The target is a polymerase nucleotidyl transferase domain-containing protein from unclassified Anaerolineae, possibly just one domain of it.

Target sequence: MAQSVAQISRLHGLDKKARLSRAVRASLSNFQNRALAMYPDAISRIILYGSYARGDATPESDLDVMVVIRREKQPTKTYIGGPGDIRWKKLVNAAVDSMVDDGPFVSVMVVGEEMYQSELPVTEAARDEGMVLWTAQPT

Starting minibinder, 68 residues: NELLKILEKIKIEDLGEMVEIVKEFFAKGELEKAKEVKKELIKKLKKNKDKIDEEEEKEVLRELQEFQ

Structure prediction before any mutation:
């Protein structure tokens, strides 16, 4: 009878994903698999945000996915997720490759943990309205 | 709509022109117009998938990632 809190959370996440179309779910699965194959240790979260997360998407809406990069031991000077970050370029390739026929444009935003916690409108929306597709285990 | 009529006339061999139009509207801060052109470009790619080289299509889609 008693289910663990983790099992209940997984069931709720599955219910939310089931409301998305088959094409959207396929794209999200494709992207998550590709991203984690490339960066299994660097990614802390993959989050669906925007209109698909809110439930008000149209057929022309972008499928907005945020990839949060965990804090690094030796922070670099480059902006995480910016044009000079190779991980953004590789994750862009994964986003494009994740698209399916009859599915939406997959738009990816890559941010570091510090940016993810900031009070920018996009990161606030991801935290407030987003659906967490994957999260790394605590270390 | 004047913008949509212009976009409909752009041929599939000139999709780079549509990307440049997205860039120009984005640079001007005309974000809703940039989004409209982006949507039409994606629609043309889907409608003409069998006529467009796969790598050329992917390159266009990669460039569009900069305009969110």

Nothing here was measured in the lab: every structure and every effect on binding is a computed prediction.

## Design 1: K39I

The binder's Lys39, in helix 3, packed against Glu60 in a target loop. Carrying K39I, the binder was predicted to bind more strongly, and this became the working design. Isoleucine kept the contact, perhaps offering the glutamate's methylenes a firmer surface than a flexible lysine could.

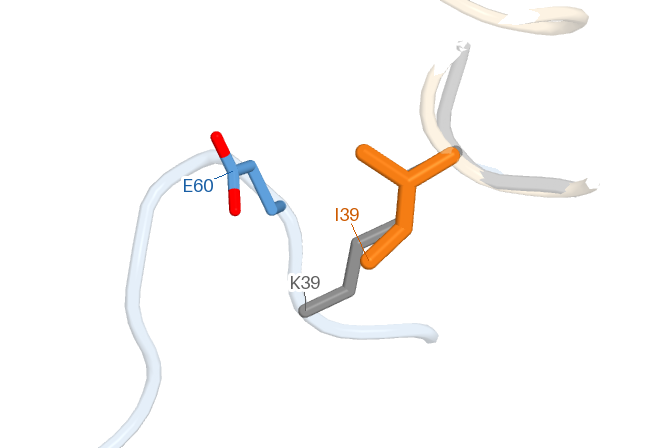
K39I beside target Glu60, with the old side chain gray, the new one orange and the target blue. Only one of the repeated predictions is pictured each time, with dashes for its possible hydrogen bonds; the text goes by what most predictions agree on, which may be fewer bonds.

## Design 2: L61F+Q65N

In binder helix 4, Leu61 lay against the target's Val96, Met99 and Phe105. Binder Gln65 touched target Val92 and Phe105 and hydrogen-bonded to the backbone of Val106 and Val108. Once L61F+Q65N was introduced, modelled binding tightened, and both changes were kept.

Phe61 met the same hydrophobic patch. Asn65 gave up Phe105 but held Val92 and the backbone bonds, while binder Arg62 left Val96 and was hydrogen-bonded to target Asn93. Either the larger ring or the shorter amide could have improved the fit.

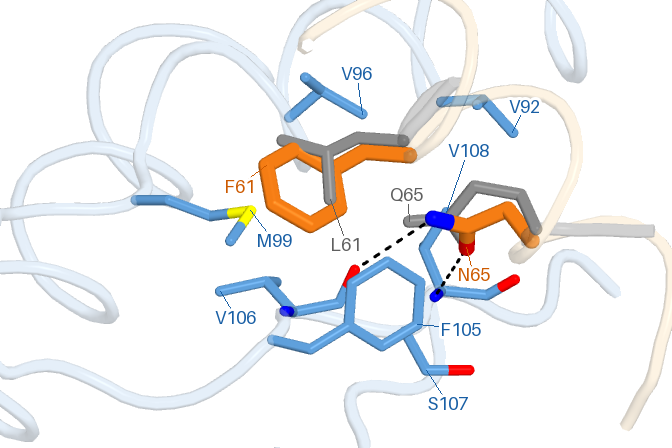
L61F+Q65N with target Val92, Val96, Met99 and Phe105 through Val108.

## Design 3: L64F+Q68N

Binder Leu64, in helix 4, rested on target Phe105. The binder's terminal Gln68 hydrogen-bonded to target Ser107 and the Val108 backbone, and touched Met109. The prediction for L64F+Q68N was a large regression from the working design, with no reliable placement of the binder. A ring at 64 may have crowded Phe105, or the shorter amide may have reached the strand poorly.

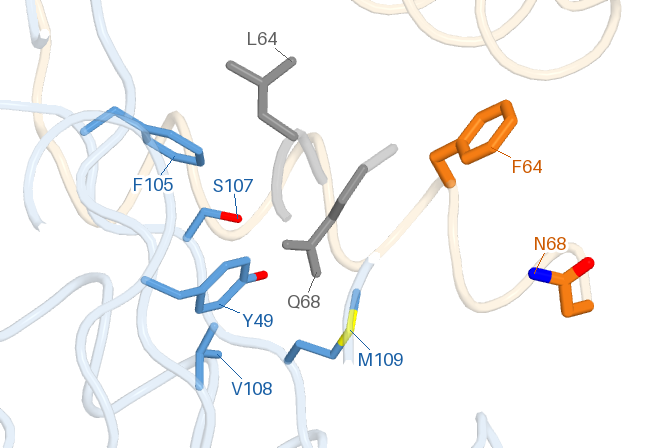
L64F+Q68N laid onto the earlier pose, near target Phe105, Ser107, Val108 and Met109.

## Design 4: K46L+E66D

Lys46 in binder helix 3 hydrogen-bonded to the backbone of target Gly103, and Glu66 in helix 4 packed against target Trp88. Predicted affinity for K46L+E66D fell sharply, and the binding mode became uncertain. Leucine's side chain cannot donate a hydrogen bond, and aspartate offers less chain to lay against an indole, so either could have been responsible.

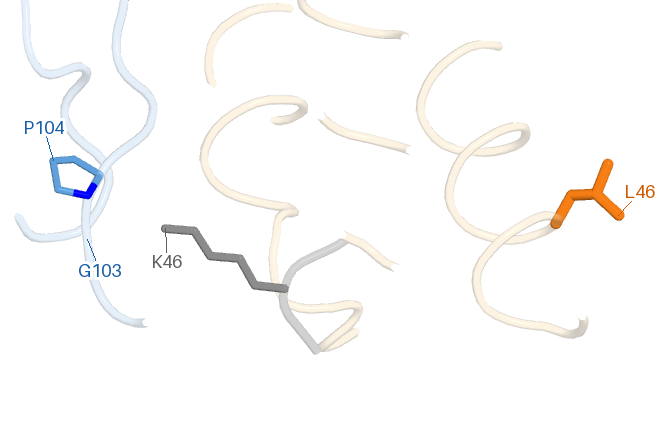
K46L laid onto the earlier pose, beside target Gly103 and Pro104.

## Design 5: K38L

The binder's Lys38, in helix 3, formed a salt bridge with target Asp62 and leaned on Phe105. The computed effect of K38L was strongly unfavorable, leaving no trustworthy pose. Leucine could in principle pack against a ring but cannot pair with a carboxylate, so the lost charge was the likely cost.

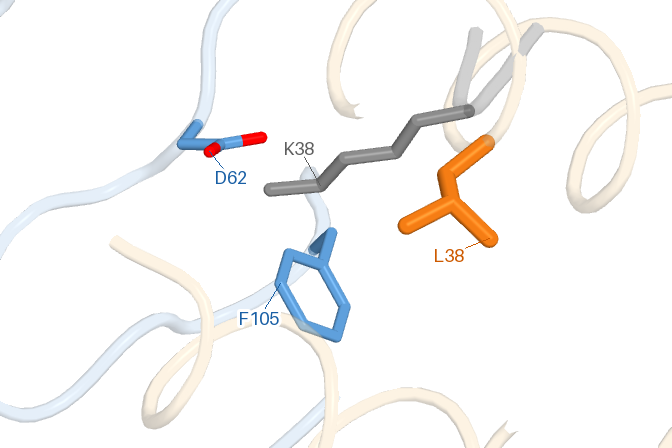
K38L laid onto the earlier pose, with target Asp62 and Phe105.

## Design 6: N65W

Binder Asn65 touched target Val92 and bonded to the backbone of Val106 and Val108. Carrying N65W, the binder was expected to bind far more weakly than the working design and could not be placed with confidence. An amide can both donate and accept hydrogen bonds along a strand edge; tryptophan cannot, and was probably too bulky as well.

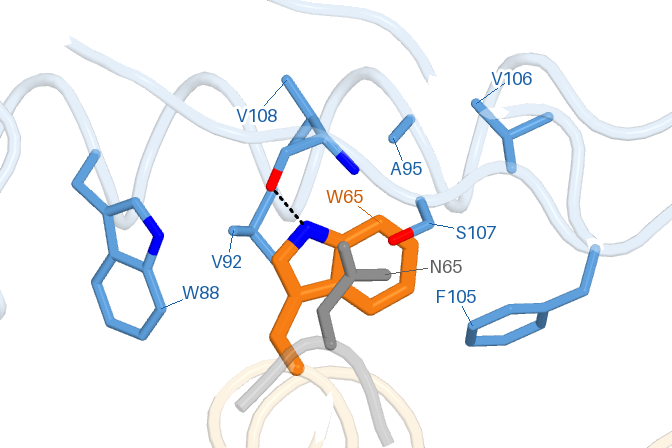
N65W among target Trp88, Val92 and Phe105 through Val108.

## Design 7: K28S+F61L

Lys28 in binder helix 2 had no steady target contact, while Phe61 covered the target's Val96, Met99 and Phe105. With K28S+F61L, modelled binding was about as tight as before, and the working design stayed. Leu61 reached the same residues, and binder Asn65 picked up Phe105. Either hydrophobe seemed adequate, which suggested that Q65N supplied the gain in design 2, though the accompanying K28S left some doubt.

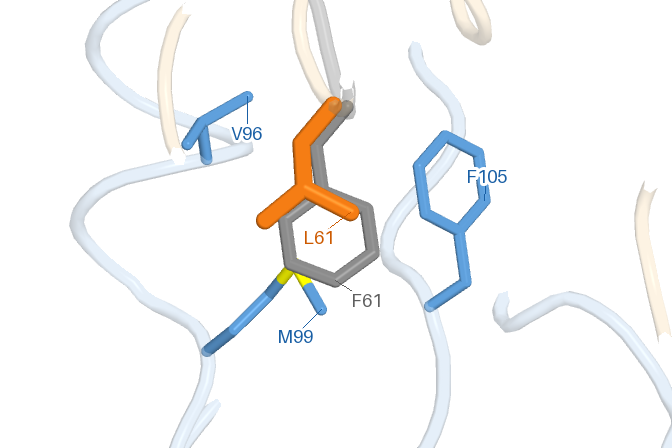
F61L against target Val96, Met99 and Phe105.

## Design 8: I39Q+K43M

Binder Ile39 and Lys43, a turn apart in helix 3, both packed on target Glu60, with the lysine also forming a salt bridge. I39Q+K43M came out as a regression in predicted binding. Gln39 hydrogen-bonded to target Asp62 instead, Met43 made no lasting contact, and binder Arg62 regained target Val96. These new contacts apparently did not make up for releasing Glu60.

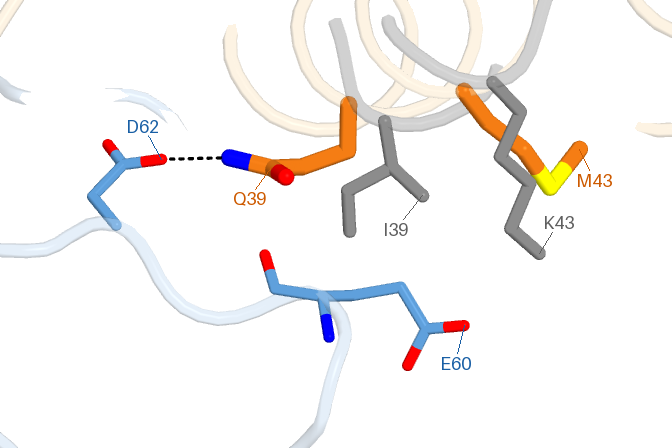
I39Q+K43M near target Glu60 and Asp62.

## Design 9: F61D+R62I

Binder Phe61 sat on the target's hydrophobic patch, and its neighbor Arg62 packed on target Val92 and hydrogen-bonded to Asn93. Predicted affinity for F61D+R62I dropped steeply, and no dependable pose emerged. Burying a carboxylate among nonpolar side chains is costly, and isoleucine cannot replace arginine's hydrogen bond; both may have contributed.

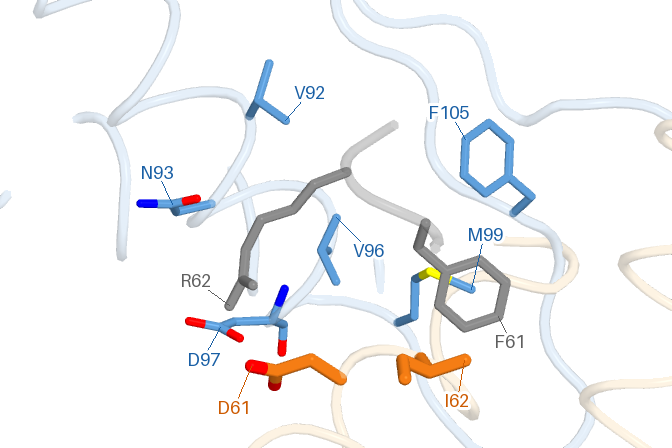
F61D+R62I laid onto the earlier pose, facing target Val92, Asn93, Val96, Met99 and Phe105.

## Design 10: K23R+E66Q

Lys23 in binder helix 2 made no steady contact with the target, and binder Glu66 lay against target Trp88. The computed effect of K23R+E66Q was favorable, and the pair entered the working design.

Gln66 still packed on Trp88, Arg23 remained out of contact, and binder Lys38 lost its packing on target Phe105. A neutral amide of the same length may suit the indole better than a carboxylate, but the contacts did not explain the gain, and neither change was tested alone.

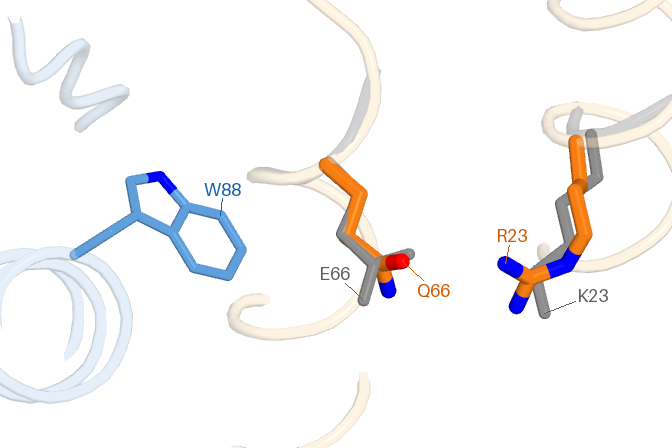
K23R+E66Q, with target Trp88.

## Design 11: V22I+Q68N

Val22 in binder helix 2 had no regular target partner, whereas binder Gln68 engaged target Ser107, Val108 and Met109. Carrying V22I+Q68N, the binder was predicted to bind more weakly than the working design. Asn68 kept all those contacts and Ile22 added none, so the cause was not evident. Because Q68N was compatible with a defined pose here, L64F became the likelier source of the collapse in design 3.

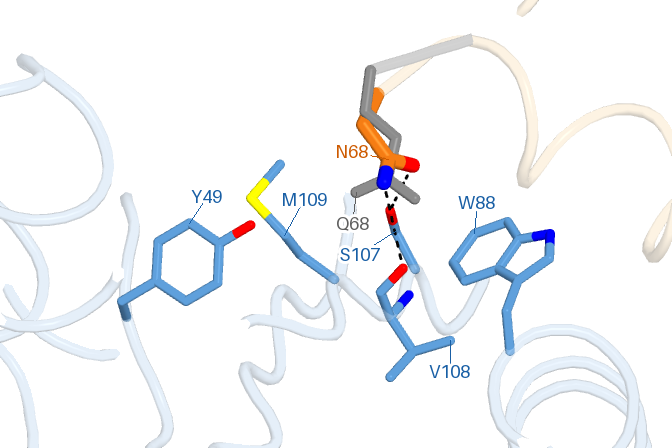
Q68N beside target Ser107, Val108 and Met109.

## Design 12: A27N+K28A

Neither Ala27 nor Lys28, in binder helix 2, touched the target consistently. Once A27N+K28A was introduced, modelled binding weakened. The new residues also stayed clear of the target, and binder Lys38 regained target Phe105, which did not account for the loss. Asparagine is a poorer helix former than alanine, so an indirect effect on the fold was possible.

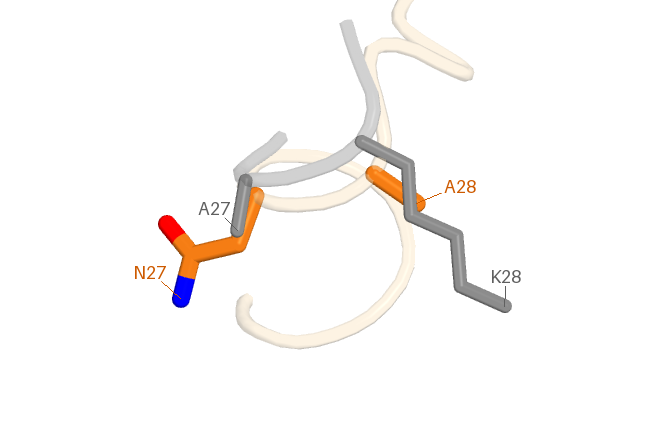
A27N+K28A, with no target residue close enough to draw.

## Design 13: K49R+N65G

Lys49 in binder helix 3 formed a salt bridge with target Asp101, and binder Asn65 held the target strand at Val106 and Val108. The prediction for K49R+N65G was a large step down from the working design.

Arg49 preserved the salt bridge. Gly65 only grazed target Trp88, Val92 and Phe105, the backbone bonds were gone, and binder Arg62 lost both Val92 and Asn93. This pointed toward the glycine, which removed the amide and may also have loosened helix 4.

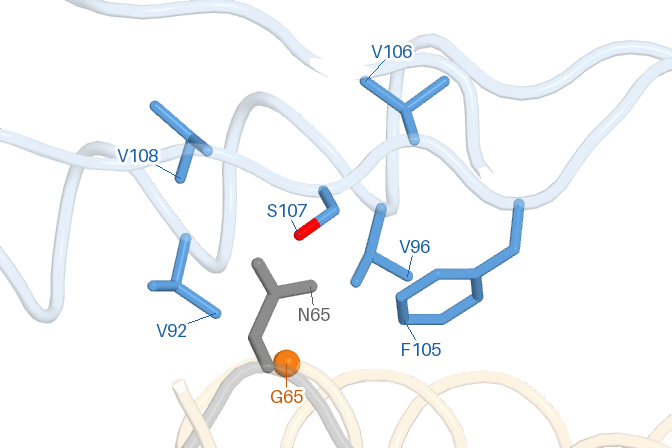
N65G opposite target Val92 and Phe105 through Val108.

## Design 14: E32D

Glu32 in binder helix 3 had no persistent target contact. Predicted affinity for E32D stayed about the same, and the change was not kept. Asp32 made no contact either. The salt bridge from binder Lys49 to target Asp101 disappeared at no evident cost, suggesting that it contributed little.

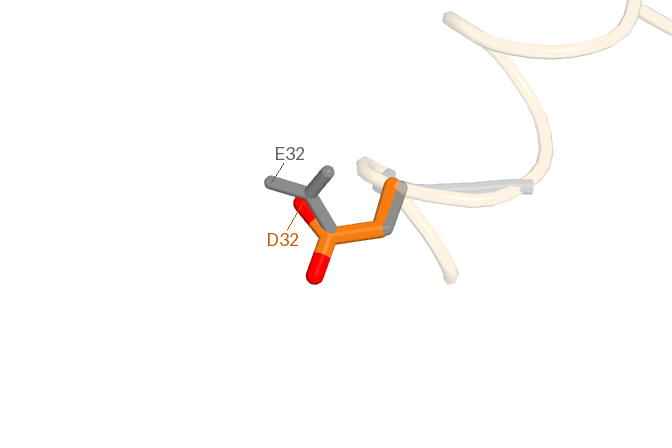
E32D, with no target residue close enough to draw.

## Design 15: R62A+Q66I

Binder Arg62 contacted Val92 and Asn93 on the target helix, and binder Gln66 packed against Trp88 on the same helix. The computed effect of R62A+Q66I was heavily unfavorable, and the binder's position became uncertain. Alanine has neither arginine's reach nor its hydrogen-bonding groups, and a branched isoleucine may fit Trp88 poorly; their shares could not be separated.

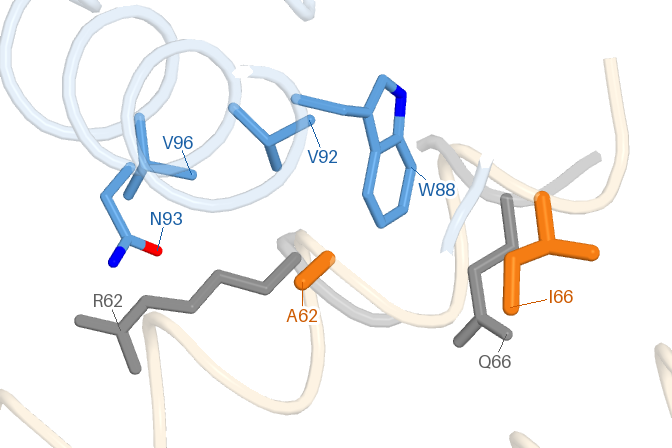
R62A+Q66I laid against target Trp88, Val92, Asn93 and Val96.

## Design 16: K9G+K44T

Binder Lys9 in helix 1 and Lys44 in helix 3 both lacked steady target contacts. Carrying K9G+K44T, the binder roughly matched the working design in predicted strength, and the pair was set aside. Neither replacement engaged the target, consistent with tolerant positions outside the interface, although binder Lys38 again touched target Phe105.

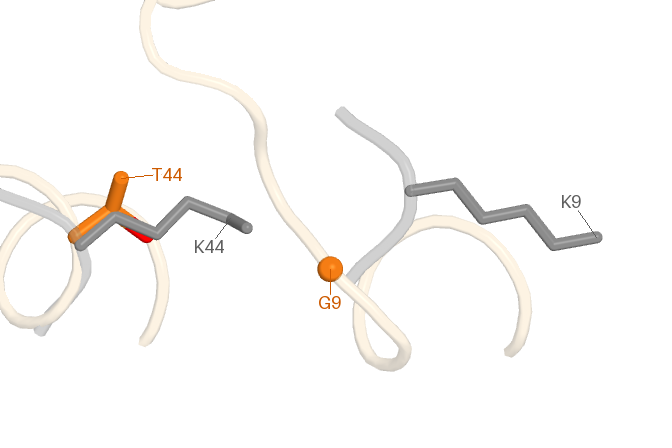
K9G+K44T, with no target residue close enough to draw.

## Design 17: K49S+N65W

Binder Lys49 paired with target Asp101, and binder Asn65 bonded to the target's strand backbone. With K49S+N65W introduced, the binder was expected to be far weaker, and it had no convincing pose. N65W alone had done the same to an earlier working design, so the tryptophan was probably sufficient, and little could be learned about Ser49.

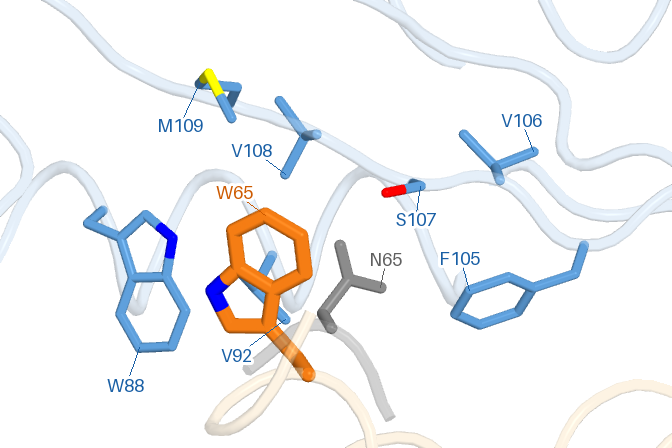
N65W laid onto the earlier pose, among target Trp88, Val92 and Phe105 through Met109.

## Design 18: I39M+I42V

In binder helix 3, Ile39 packed on target Glu60 and Ile42 on target Phe105. I39M+I42V was a predicted regression from the working design. Both replacements kept their partners, but binder Lys43 lost its salt bridge to Glu60, and binder Gln66 came off target Trp88. A more flexible methionine or a smaller valine may have altered how the binder sat.

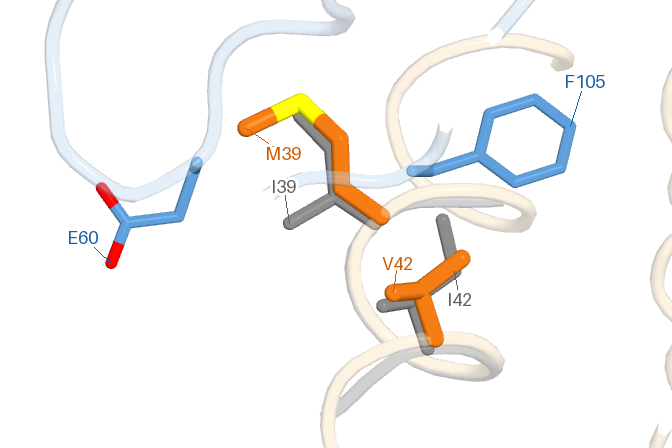
I39M+I42V with target Glu60 and Phe105.

## Design 19: L64F+N65I

Binder Leu64 lay on target Phe105, next to binder Asn65 with its Val92 contact and backbone bonds. Predicted affinity for L64F+N65I went down sharply, with no well-defined pose. Isoleucine's side chain cannot hydrogen-bond to the strand, and Phe64 may again have crowded the target's ring. Either could have sufficed.

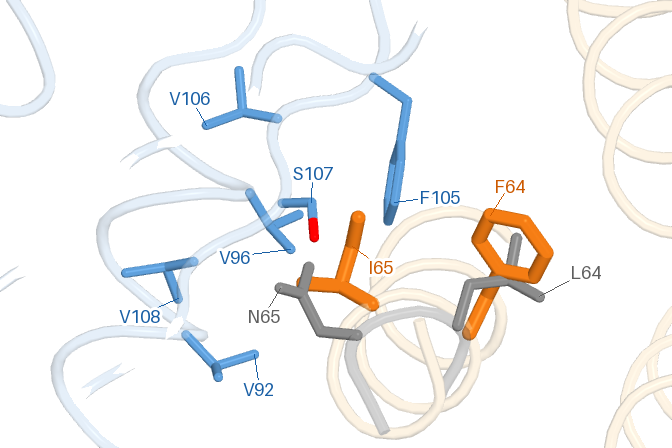
L64F+N65I laid onto the earlier pose, near target Val92, Val96 and Phe105 through Val108.

## What the target wants

The best design was design 10, carrying K23R+K39I+L61F+Q65N+E66Q. It had a confidently modelled interface and was predicted to bind far better than the start.

Final sequence: NELLKILEKIKIEDLGEMVEIVREFFAKGELEKAKEVKIELIKKLKKNKDKIDEEEEKEVFRELNQFQ

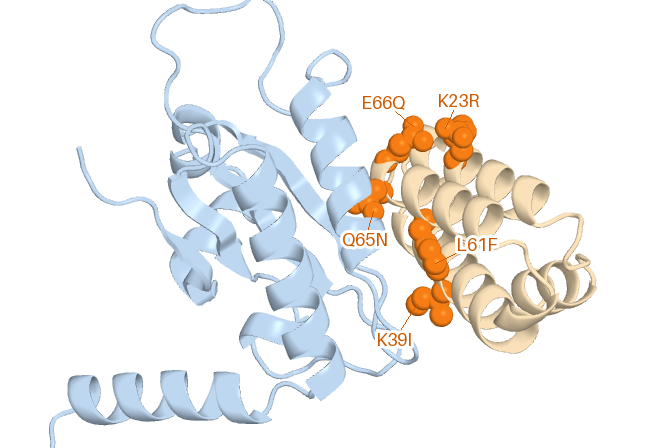
The final complex, with the target pale blue, the binder pale orange and the changed side chains as orange spheres.

The predictions favored nonpolar binder residues around the target's Val96, Met99 and Phe105: phenylalanine or leucine at 61, leucine at 64 and isoleucine at 42. Beside them, they favored a small amide at binder position 65 to meet the backbone of target Val106 and Val108. The best design also had Gln68 continuing along that strand, and Lys58, Arg62 and Gln66 meeting the target helix at Asp97, Asn93 and Trp88, respectively.

On binder helix 3, the predictions favored Lys38 for target Asp62 and Ile39 for target Glu60, both supported by single changes. Binder Lys43 against Glu60 and Lys46 against the Gly103 backbone also looked worth keeping, though they were only changed in pairs. The salt bridge from binder Lys49 appeared dispensable.

The clearest things to avoid, by these predictions, were leucine at binder position 38 and tryptophan at 65. Paired changes also argued against glycine or isoleucine at 65, aspartate at 61, phenylalanine at 64 and the loss of Arg62.